User: The target is an adhesin biosynthesis transcription regulatory family protein from Alteromonadales: MKYLIQGGESSKRIALLLSLTRIDSKAIREALEDHYVLGVQDIVAVARHSVDRGNFTRAQKRLENVAATVEQIKELDWAKFIASGISQRLKDRM

The starting antibody Fv, numbered sequentially along each chain, is: VH: QVQLVQSGAEVKKPGASVKVSCKAFGYTFTEYEMHWVRQAPGQGLEWVGWINIEAGATNYAQKFQGRVTMTRDTSISTAYMELSRLRSDDTAVYYCARRDNDLPGLDIWGQGTMVTVSS VL: DIQMTQSPSSVSASVGDRVTIACRASESINNILNWYQQRPGKAPQLLIYAASNLQSGVPSRFSGSGSGTDFTLTINSLQPEDFATYYCQQAWSPLLTFGGGTKLEIK

Co-folded model of the target and the binder:
Amino acid sequence: MKYLIQGGESSKRIALLLSLTRIDSKAIREALEDHYVLGVQDIVAVARHSVDRGNFTRAQKRLENVAATVEQIKELDWAKFIASGISQRLKDRM
Amino acid sequence: QVQLVQSGAEVKKPGASVKVSCKAFGYTFTEYEMHWVRQAPGQGLEWVGWINIEAGATNYAQKFQGRVTMTRDTSISTAYMELSRLRSDDTAVYYCARRDNDLPGLDIWGQGTMVTVSS
Amino acid sequence: DIQMTQSPSSVSASVGDRVTIACRASESINNILNWYQQRPGKAPQLLIYAASNLQSGVPSRFSGSGSGTDFTLTINSLQPEDFATYYCQQAWSPLLTFGGGTKLEIK
Repeated sequence: MKYLIQGGESSKRIALLLSLTRIDSKAIREALEDHYVLGVQDIVAVARHSVDRGNFTRAQKRLENVAATVEQIKELDWAKFIASGISQRLKDRM
Repeated sequence: QVQLVQSGAEVKKPGASVKVSCKAFGYTFTEYEMHWVRQAPGQGLEWVGWINIEAGATNYAQKFQGRVTMTRDTSISTAYMELSRLRSDDTAVYYCARRDNDLPGLDIWGQGTMVTVSS
Repeated sequence: DIQMTQSPSSVSASVGDRVTIACRASESINNILNWYQQRPGKAPQLLIYAASNLQSGVPSRFSGSGSGTDFTLTINSLQPEDFATYYCQQAWSPLLTFGGGTKLEIK
């Protein structure tokens, strides 16, 4: 299952997810932003930043794994939030 | 065998909306991008935008921002393009076209849908 | 947006001729340039992708070349079925754009 959406991610979300990885290459980070934020096709994103396609694919997998873990944490926190009644108070303020 | 089949011709008045459908056959619909391209009579090709079929994310050419909406229904392998606040210069043939996963080209095209906007 | 300029806008040639069509991008697009053929009354068909690669089923008389900003489509030994309009298209930007087209007419 894919948790990252080509062209559907915000720059802020990608930056936060990247901060949870050891991906240090500026070129790979920029290619990932091209792909996930701007919607550039992956083969074009690697060409735009002169990145090895194998390295890019591995970086995508690492970022997907982080995104999947974040979603699992959110599911646990949401269940805890609902059980505590905090969610109802927030909905009432809207 | 692989093909895209579009909905039939439409005649609309200025100010109306139109929704064109594009049904995919012979391939896994969710694994490819869908693009929309239009062609006014006697004119060239103009890219309208793109939708990620799996996730529903979209990207539109700037001149269509705020007037175009691209959607899909994965249960029936169908993509849609809706254009609102129609004007006479929106009269064109509208094509859906698939982009390959590993190549930058639009490799499969629908037959086109003529949309005529006239008062 | 990346502007794509095609020249000439039309060309008239005989069967057996060698025809070249030019496409220029307003900025470098590396080799991410596609060519399409559109026969009268038909949808476009992908001819060449990434500047020089023939799509499956395209005759070898078609070839593409170029990189950066200047690209060329060549038809060697023109055939009657090649009577069509040809479009270049960049896919380097997230916003795709087409050239204005070149209409090939057979004498």

Reply: All structures and binding effects here are computed predictions, not laboratory measurements.

User: The first step makes VH N59I, VH D100Y and VL W92I. VH N59 grazes target L38, VH D100 has a backbone hydrogen bond with target Q41, and VL W92 lies against target A47 and R48, with a backbone bond to the latter. Weaker or stronger?

Reply: Far weaker, by prediction, so the starting design remains the incumbent. No reliable pose emerges to show which change is responsible.

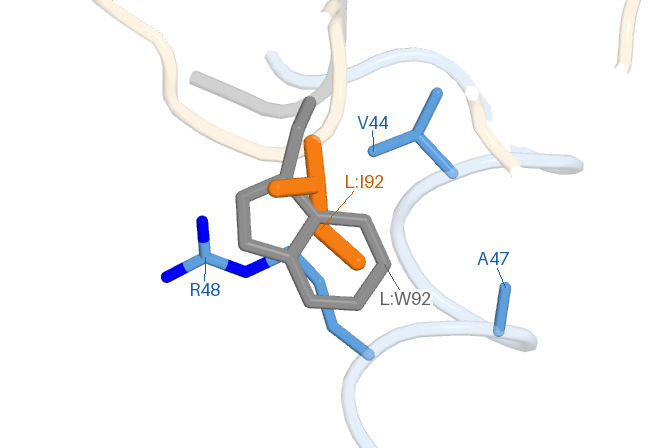
VL W92I is shown with target V44, A47 and R48, the old side chain gray, the new one orange and target residues blue. Only one of the repeated predictions is pictured each time, with dashes for its possible hydrogen bonds; some don't hold up in repeat predictions, and the text doesn't count them.

User: Next come VH E54W, VH T58P and VL A91S. The glutamate brushes target K2, the threonine has no lasting contact, and the alanine grazes target V44. Do these do anything to binding?

Reply: Yes, they strengthen predicted binding, and all three carry forward. VH W54 packs against target K2, plausibly because its ring suits lysine's long hydrocarbon stem. The other two positions gain no contacts. Elsewhere, VH N59 bonds to target G7's backbone and VL I32 meets target V44, although VH D102 now sits near the like-charged target D42.

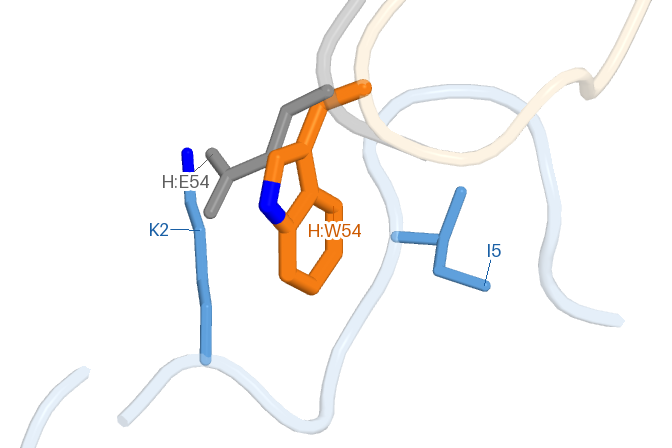
VH E54W is shown with target K2 and I5.

User: VH A55 rests on target I5, VH R99 on target Q41, and VL S91 skims target V44. So if I introduce VH A55H, VH R99H and VL S91M, does binding go down?

Reply: Yes, predicted binding drops sharply. Without a trustworthy pose, the cause stays open.

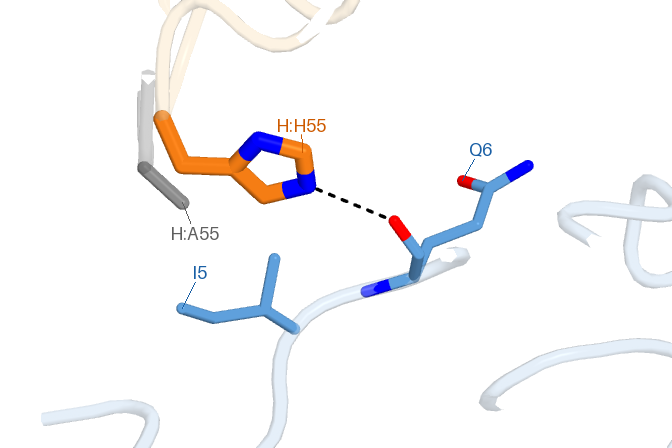
VH A55H is shown with target I5 and Q6.

User: VH R99W, VL N30D and VL S91T replace residues that respectively lean on target Q41, brush target A47 and graze target V44. Is this variant stronger or weaker than the incumbent?

Reply: Much weaker, as modelled. Its placement is too uncertain to separate the three changes.

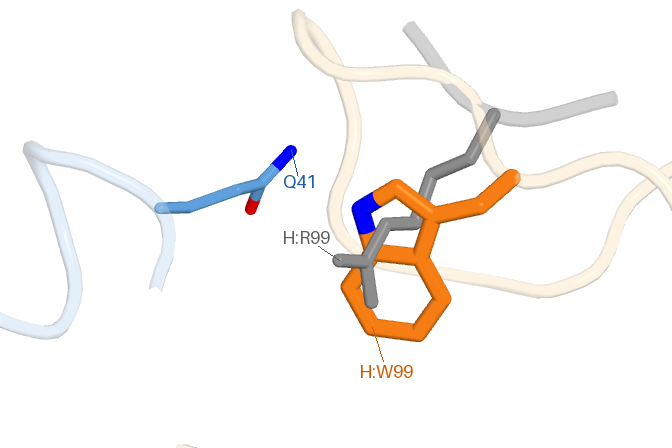
VH R99W is shown with target Q41.

User: VH P104 skims target Q41 and I43. VL W92 covers target V44, A47 and R48, and VL P94 sits against target L38 and V40. Weaker or stronger: the binder with VH P104I, VL W92F and VL P94G?

Reply: Far weaker in the prediction, with no dependable pose. Removing two prolines may loosen the loops, but that is conjecture.

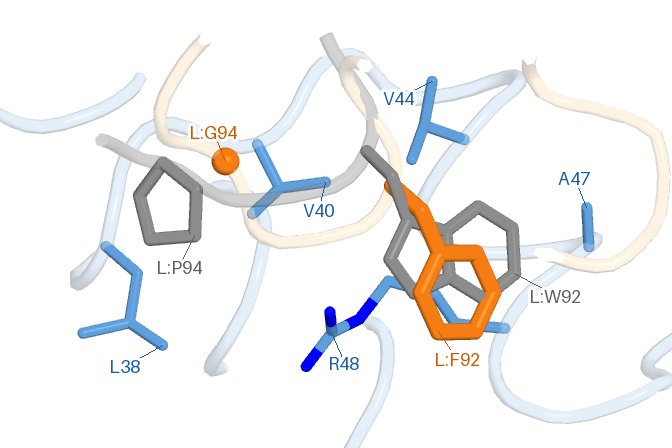
VL W92F and P94G are shown with target L38, V40, V44, A47 and R48.

User: VH D100 and N101 make backbone bonds with target Q41, and VH D102 lies near target D42. Do VH D100Y, N101F and D102S affect binding at all?

Reply: Yes, they greatly weaken predicted binding. Both backbone bonds survive and VH S102 brushes target Q41 and I43, but VH W50 loses its packing on target G39. Any benefit from removing charge repulsion is apparently outweighed.

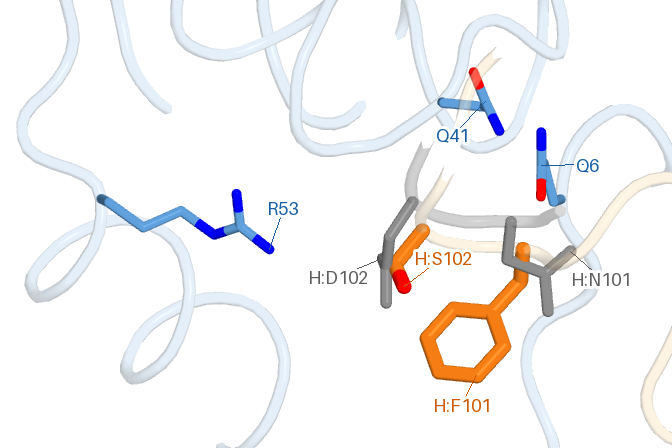
VH N101F and D102S are shown with target Q6, Q41 and R53.

User: VH R99 lies against target Q41. If I introduce VH R99Q alone, does binding go down?

Reply: Yes, computed binding falls steeply. The glutamine packs against target Q41 and even hydrogen-bonds to it. However, VH E33 loses its bond to target Q6, VH N101 its bond to target Q41, and VL W92 its packing on target V44. Arginine may help organize the wider interface.

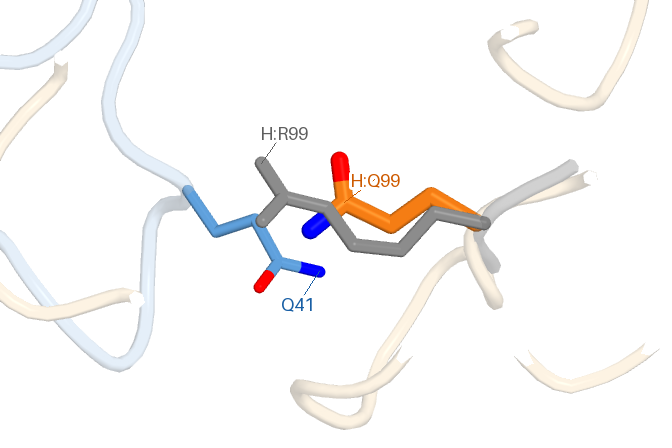
VH R99Q is shown with target Q41.

User: VH W50 covers target Q6 and G39, VH A55 meets target I5, and VH R99 meets target Q41. Is the VH W50N, A55L and R99T variant stronger or weaker than the incumbent?

Reply: It is predicted to be far weaker and has no reliable pose. Shrinking two large contact residues is a plausible cause.

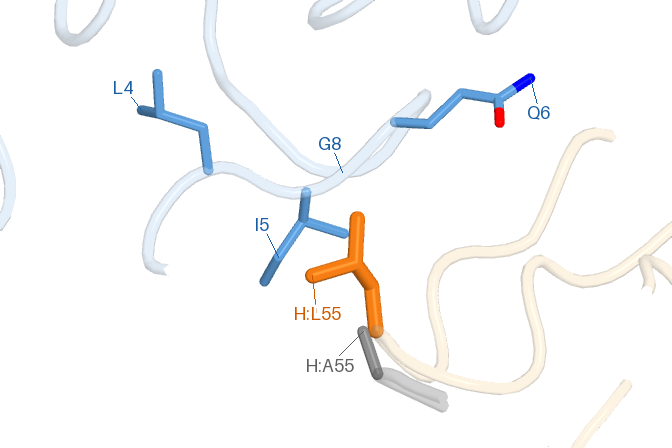
VH A55L is shown with target L4, I5, Q6 and G8, with the variant laid onto the earlier design's pose.

User: VH E33 hydrogen-bonds to target Q6, VH N52 to that residue's backbone, and VH R99 rests on target Q41. Weaker or stronger with VH E33D, N52M and R99K?

Reply: Much weaker, by prediction, although every charge is preserved. The pose is uncertain, so contacts cannot explain it.

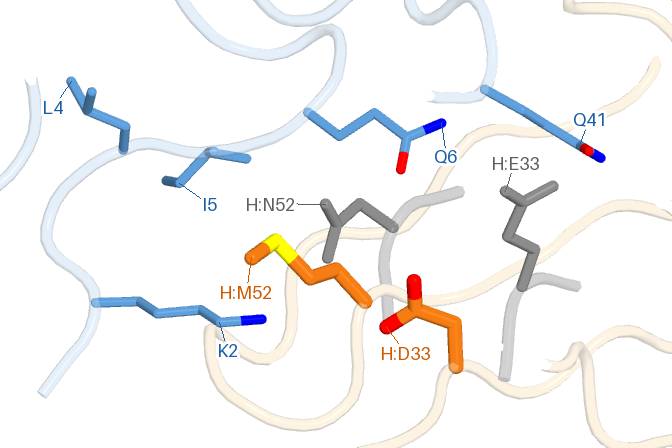
VH N52M and E33D are shown with target K2, L4, I5, Q6 and Q41.

User: VH E33 bonds to target Q6, VH A55 sits on target I5, and VH L103 has a backbone bond with target Q41. Do VH E33N, A55G and L103S do anything to binding?

Reply: Yes, they strengthen modelled binding, making this the incumbent. Both bonds persist, while VH G55 only grazes target I5. VH N52 now packs against that isoleucine, VH W50 reaches target G7, and VH W54 bonds to target K2's backbone.

VH D102 no longer sits close to target D42, though VH N101 loses its bond to target Q41 and VL W92 its packing on target V44. Smaller side chains may let the loops settle better, but no single change can be credited.

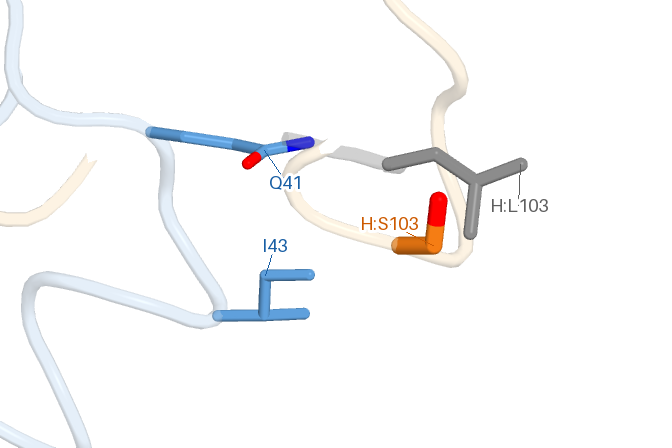
VH L103S is shown with target Q41 and I43.

User: VH W54 packs against and bonds to target K2, VH P104 skims target Q41, I43 and V44, and VL S93 brushes target R48. So with VH W54F, VH P104L and VL S93G, does binding go down?

Reply: Yes, predicted binding drops greatly. VH F54 packs against target K2 and I5, VH L104 against target Q41 and I43, and VL G93 still brushes target R48. But the bond to target K2 disappears, as do those from VH R99, D100 and S103 to target Q41. Extra packing seemingly cannot replace them.

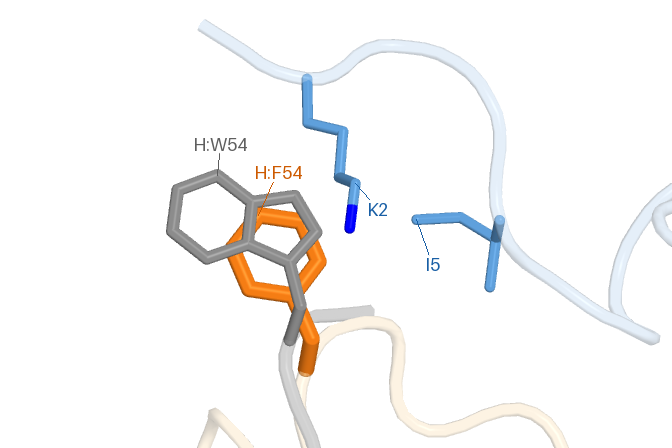
VH W54F is shown with target K2 and I5.

User: VL W92 covers target A47 and R48, with a backbone bond to the arginine. Is the VL W92F variant stronger or weaker than the incumbent?

Reply: Far weaker, as computed. Phenylalanine keeps both interactions with target R48 but loses the packing on target A47, suggesting that this patch needs tryptophan's broader ring.

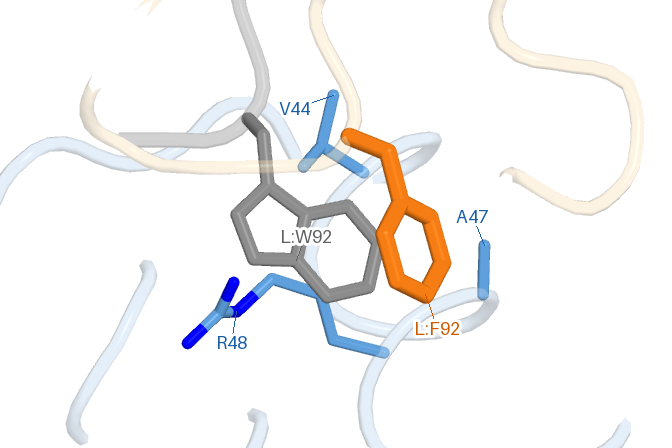
VL W92F is shown with target V44, A47 and R48.

User: VH W54 holds target K2, VH G55 grazes target I5, and VH S103 has a backbone bond with target Q41. Weaker or stronger: the binder with VH W54E, G55A and S103H?

Reply: Weaker, by prediction. VH E54 forms a salt bridge with target K2, VH A55 meets target I5, and VH H103 keeps the backbone bond. Yet VH W50 loses its packing on target G7, and VH N52 on target I5. The charge pair may be worth less than the fit it displaces.

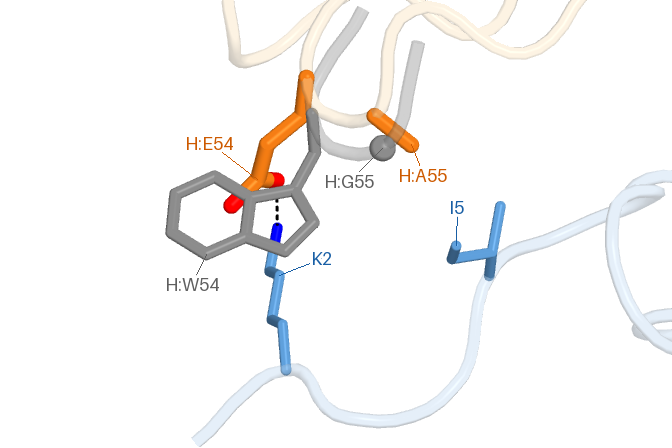
VH W54E and G55A are shown with target K2 and I5.

User: VH N52 touches target I5 and bonds to target Q6's backbone. VH R99 packs against and bonds to target Q41, while VH N101 skims target Q41 and I43. Do VH N52D, R99N and N101P affect binding at all?

Reply: Yes, they severely weaken predicted binding. VH D52 keeps its contacts and VH P101 gains a backbone bond with target Q41, which VH N99 hardly reaches. VH W50 and N59 lose their hold on target G7, and VH W54 its bond to target K2. Losing the arginine probably contributes.

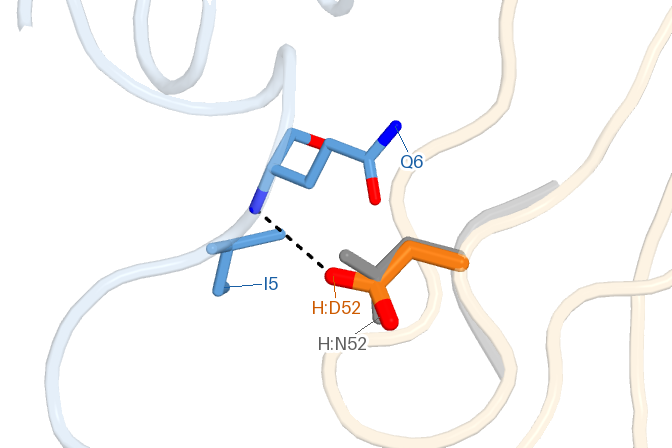
VH N52D is shown with target I5 and Q6.

User: VH G55 just brushes target I5. If I introduce VH G55P, does binding go down?

Reply: No, predicted binding holds about steady, and the incumbent stays. The proline packs against target I5 and VL P94 gains target G39, but VH N33 loses its bond to target Q6, and VH W50 its packing on target G7 and G39. Gains and losses appear to cancel.

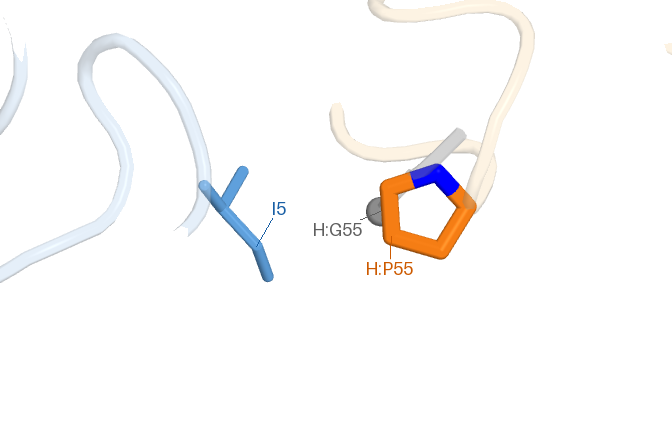
VH G55P is shown with target I5.

User: VH W50 spans target Q6, G7 and G39. Is the VH W50T variant stronger or weaker than the incumbent?

Reply: Much weaker, as modelled. Threonine makes no lasting contact, and VH N52 and N59 lose their bonds to the backbone of target Q6 and G7. Glycines leave backbone accessible, so a broad ring probably lies well there and steadies neighboring bonds.

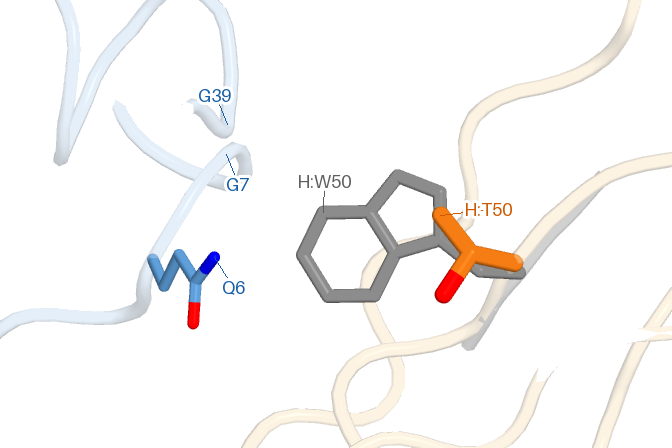
VH W50T is shown with target Q6, G7 and G39.

User: VL S91 grazes target V44. Weaker or stronger: the binder with VL S91T alone?

Reply: Stronger, by prediction, and the change is kept. Threonine still only grazes target V44, so contacts do not explain the gain. The same change accompanied a large loss in step four, showing how a combination can hide a useful substitution.

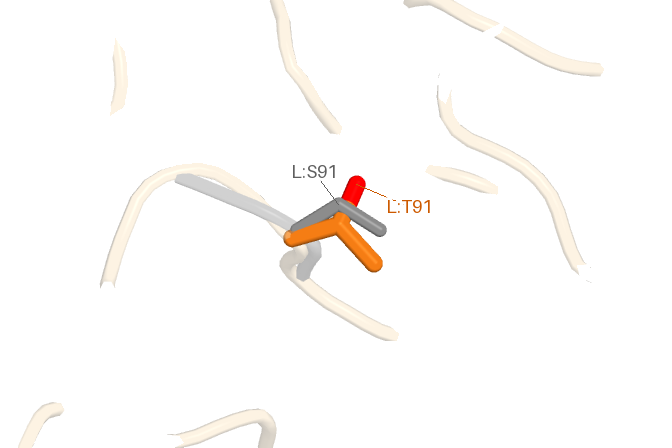
VL S91T is shown with no target residue close enough to draw.

User: Which design is best overall?

Reply: The one carrying VH E33N, E54W, A55G, T58P and L103S with VL A91T. It has a confidently modelled interface and is predicted to bind far better than the start: VH: QVQLVQSGAEVKKPGASVKVSCKAFGYTFTEYNMHWVRQAPGQGLEWVGWINIWGGAPNYAQKFQGRVTMTRDTSISTAYMELSRLRSDDTAVYYCARRDNDSPGLDIWGQGTMVTVSS VL: DIQMTQSPSSVSASVGDRVTIACRASESINNILNWYQQRPGKAPQLLIYAASNLQSGVPSRFSGSGSGTDFTLTINSLQPEDFATYYCQQTWSPLLTFGGGTKLEIK

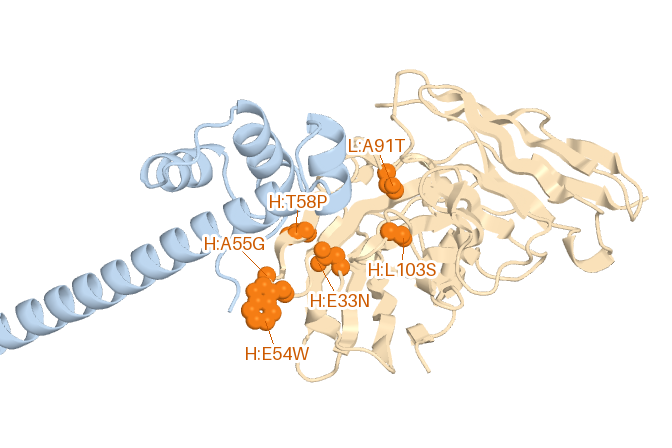
The final complex is shown with the target pale blue, the binder pale orange and side chains that differ from the start as orange spheres.

User: What does this target want from a binder?

Reply: The predictions favor tryptophan at VH 50, over target Q6, G7 and G39, and at VL 92, over target A47 and R48, with arginine at VH 99 against target Q41. Single changes support all three, along with threonine at VL 91. Tryptophan at VH 54, against target M1 and K2, looks useful, though it is never changed alone.

Around these, they favor asparagines at VH 33, 52 and 59 bonding to target Q6 and G7, and backbone bonds from VH 100 and 103 to target Q41. Nonpolar VL I32 covers target V44, and VL P94 covers target L38 and V40. VH 55 accepts glycine or proline.

They disfavor shrinking the tryptophans, replacing VH R99, or trading the hydrogen bonds around target Q41 for extra packing.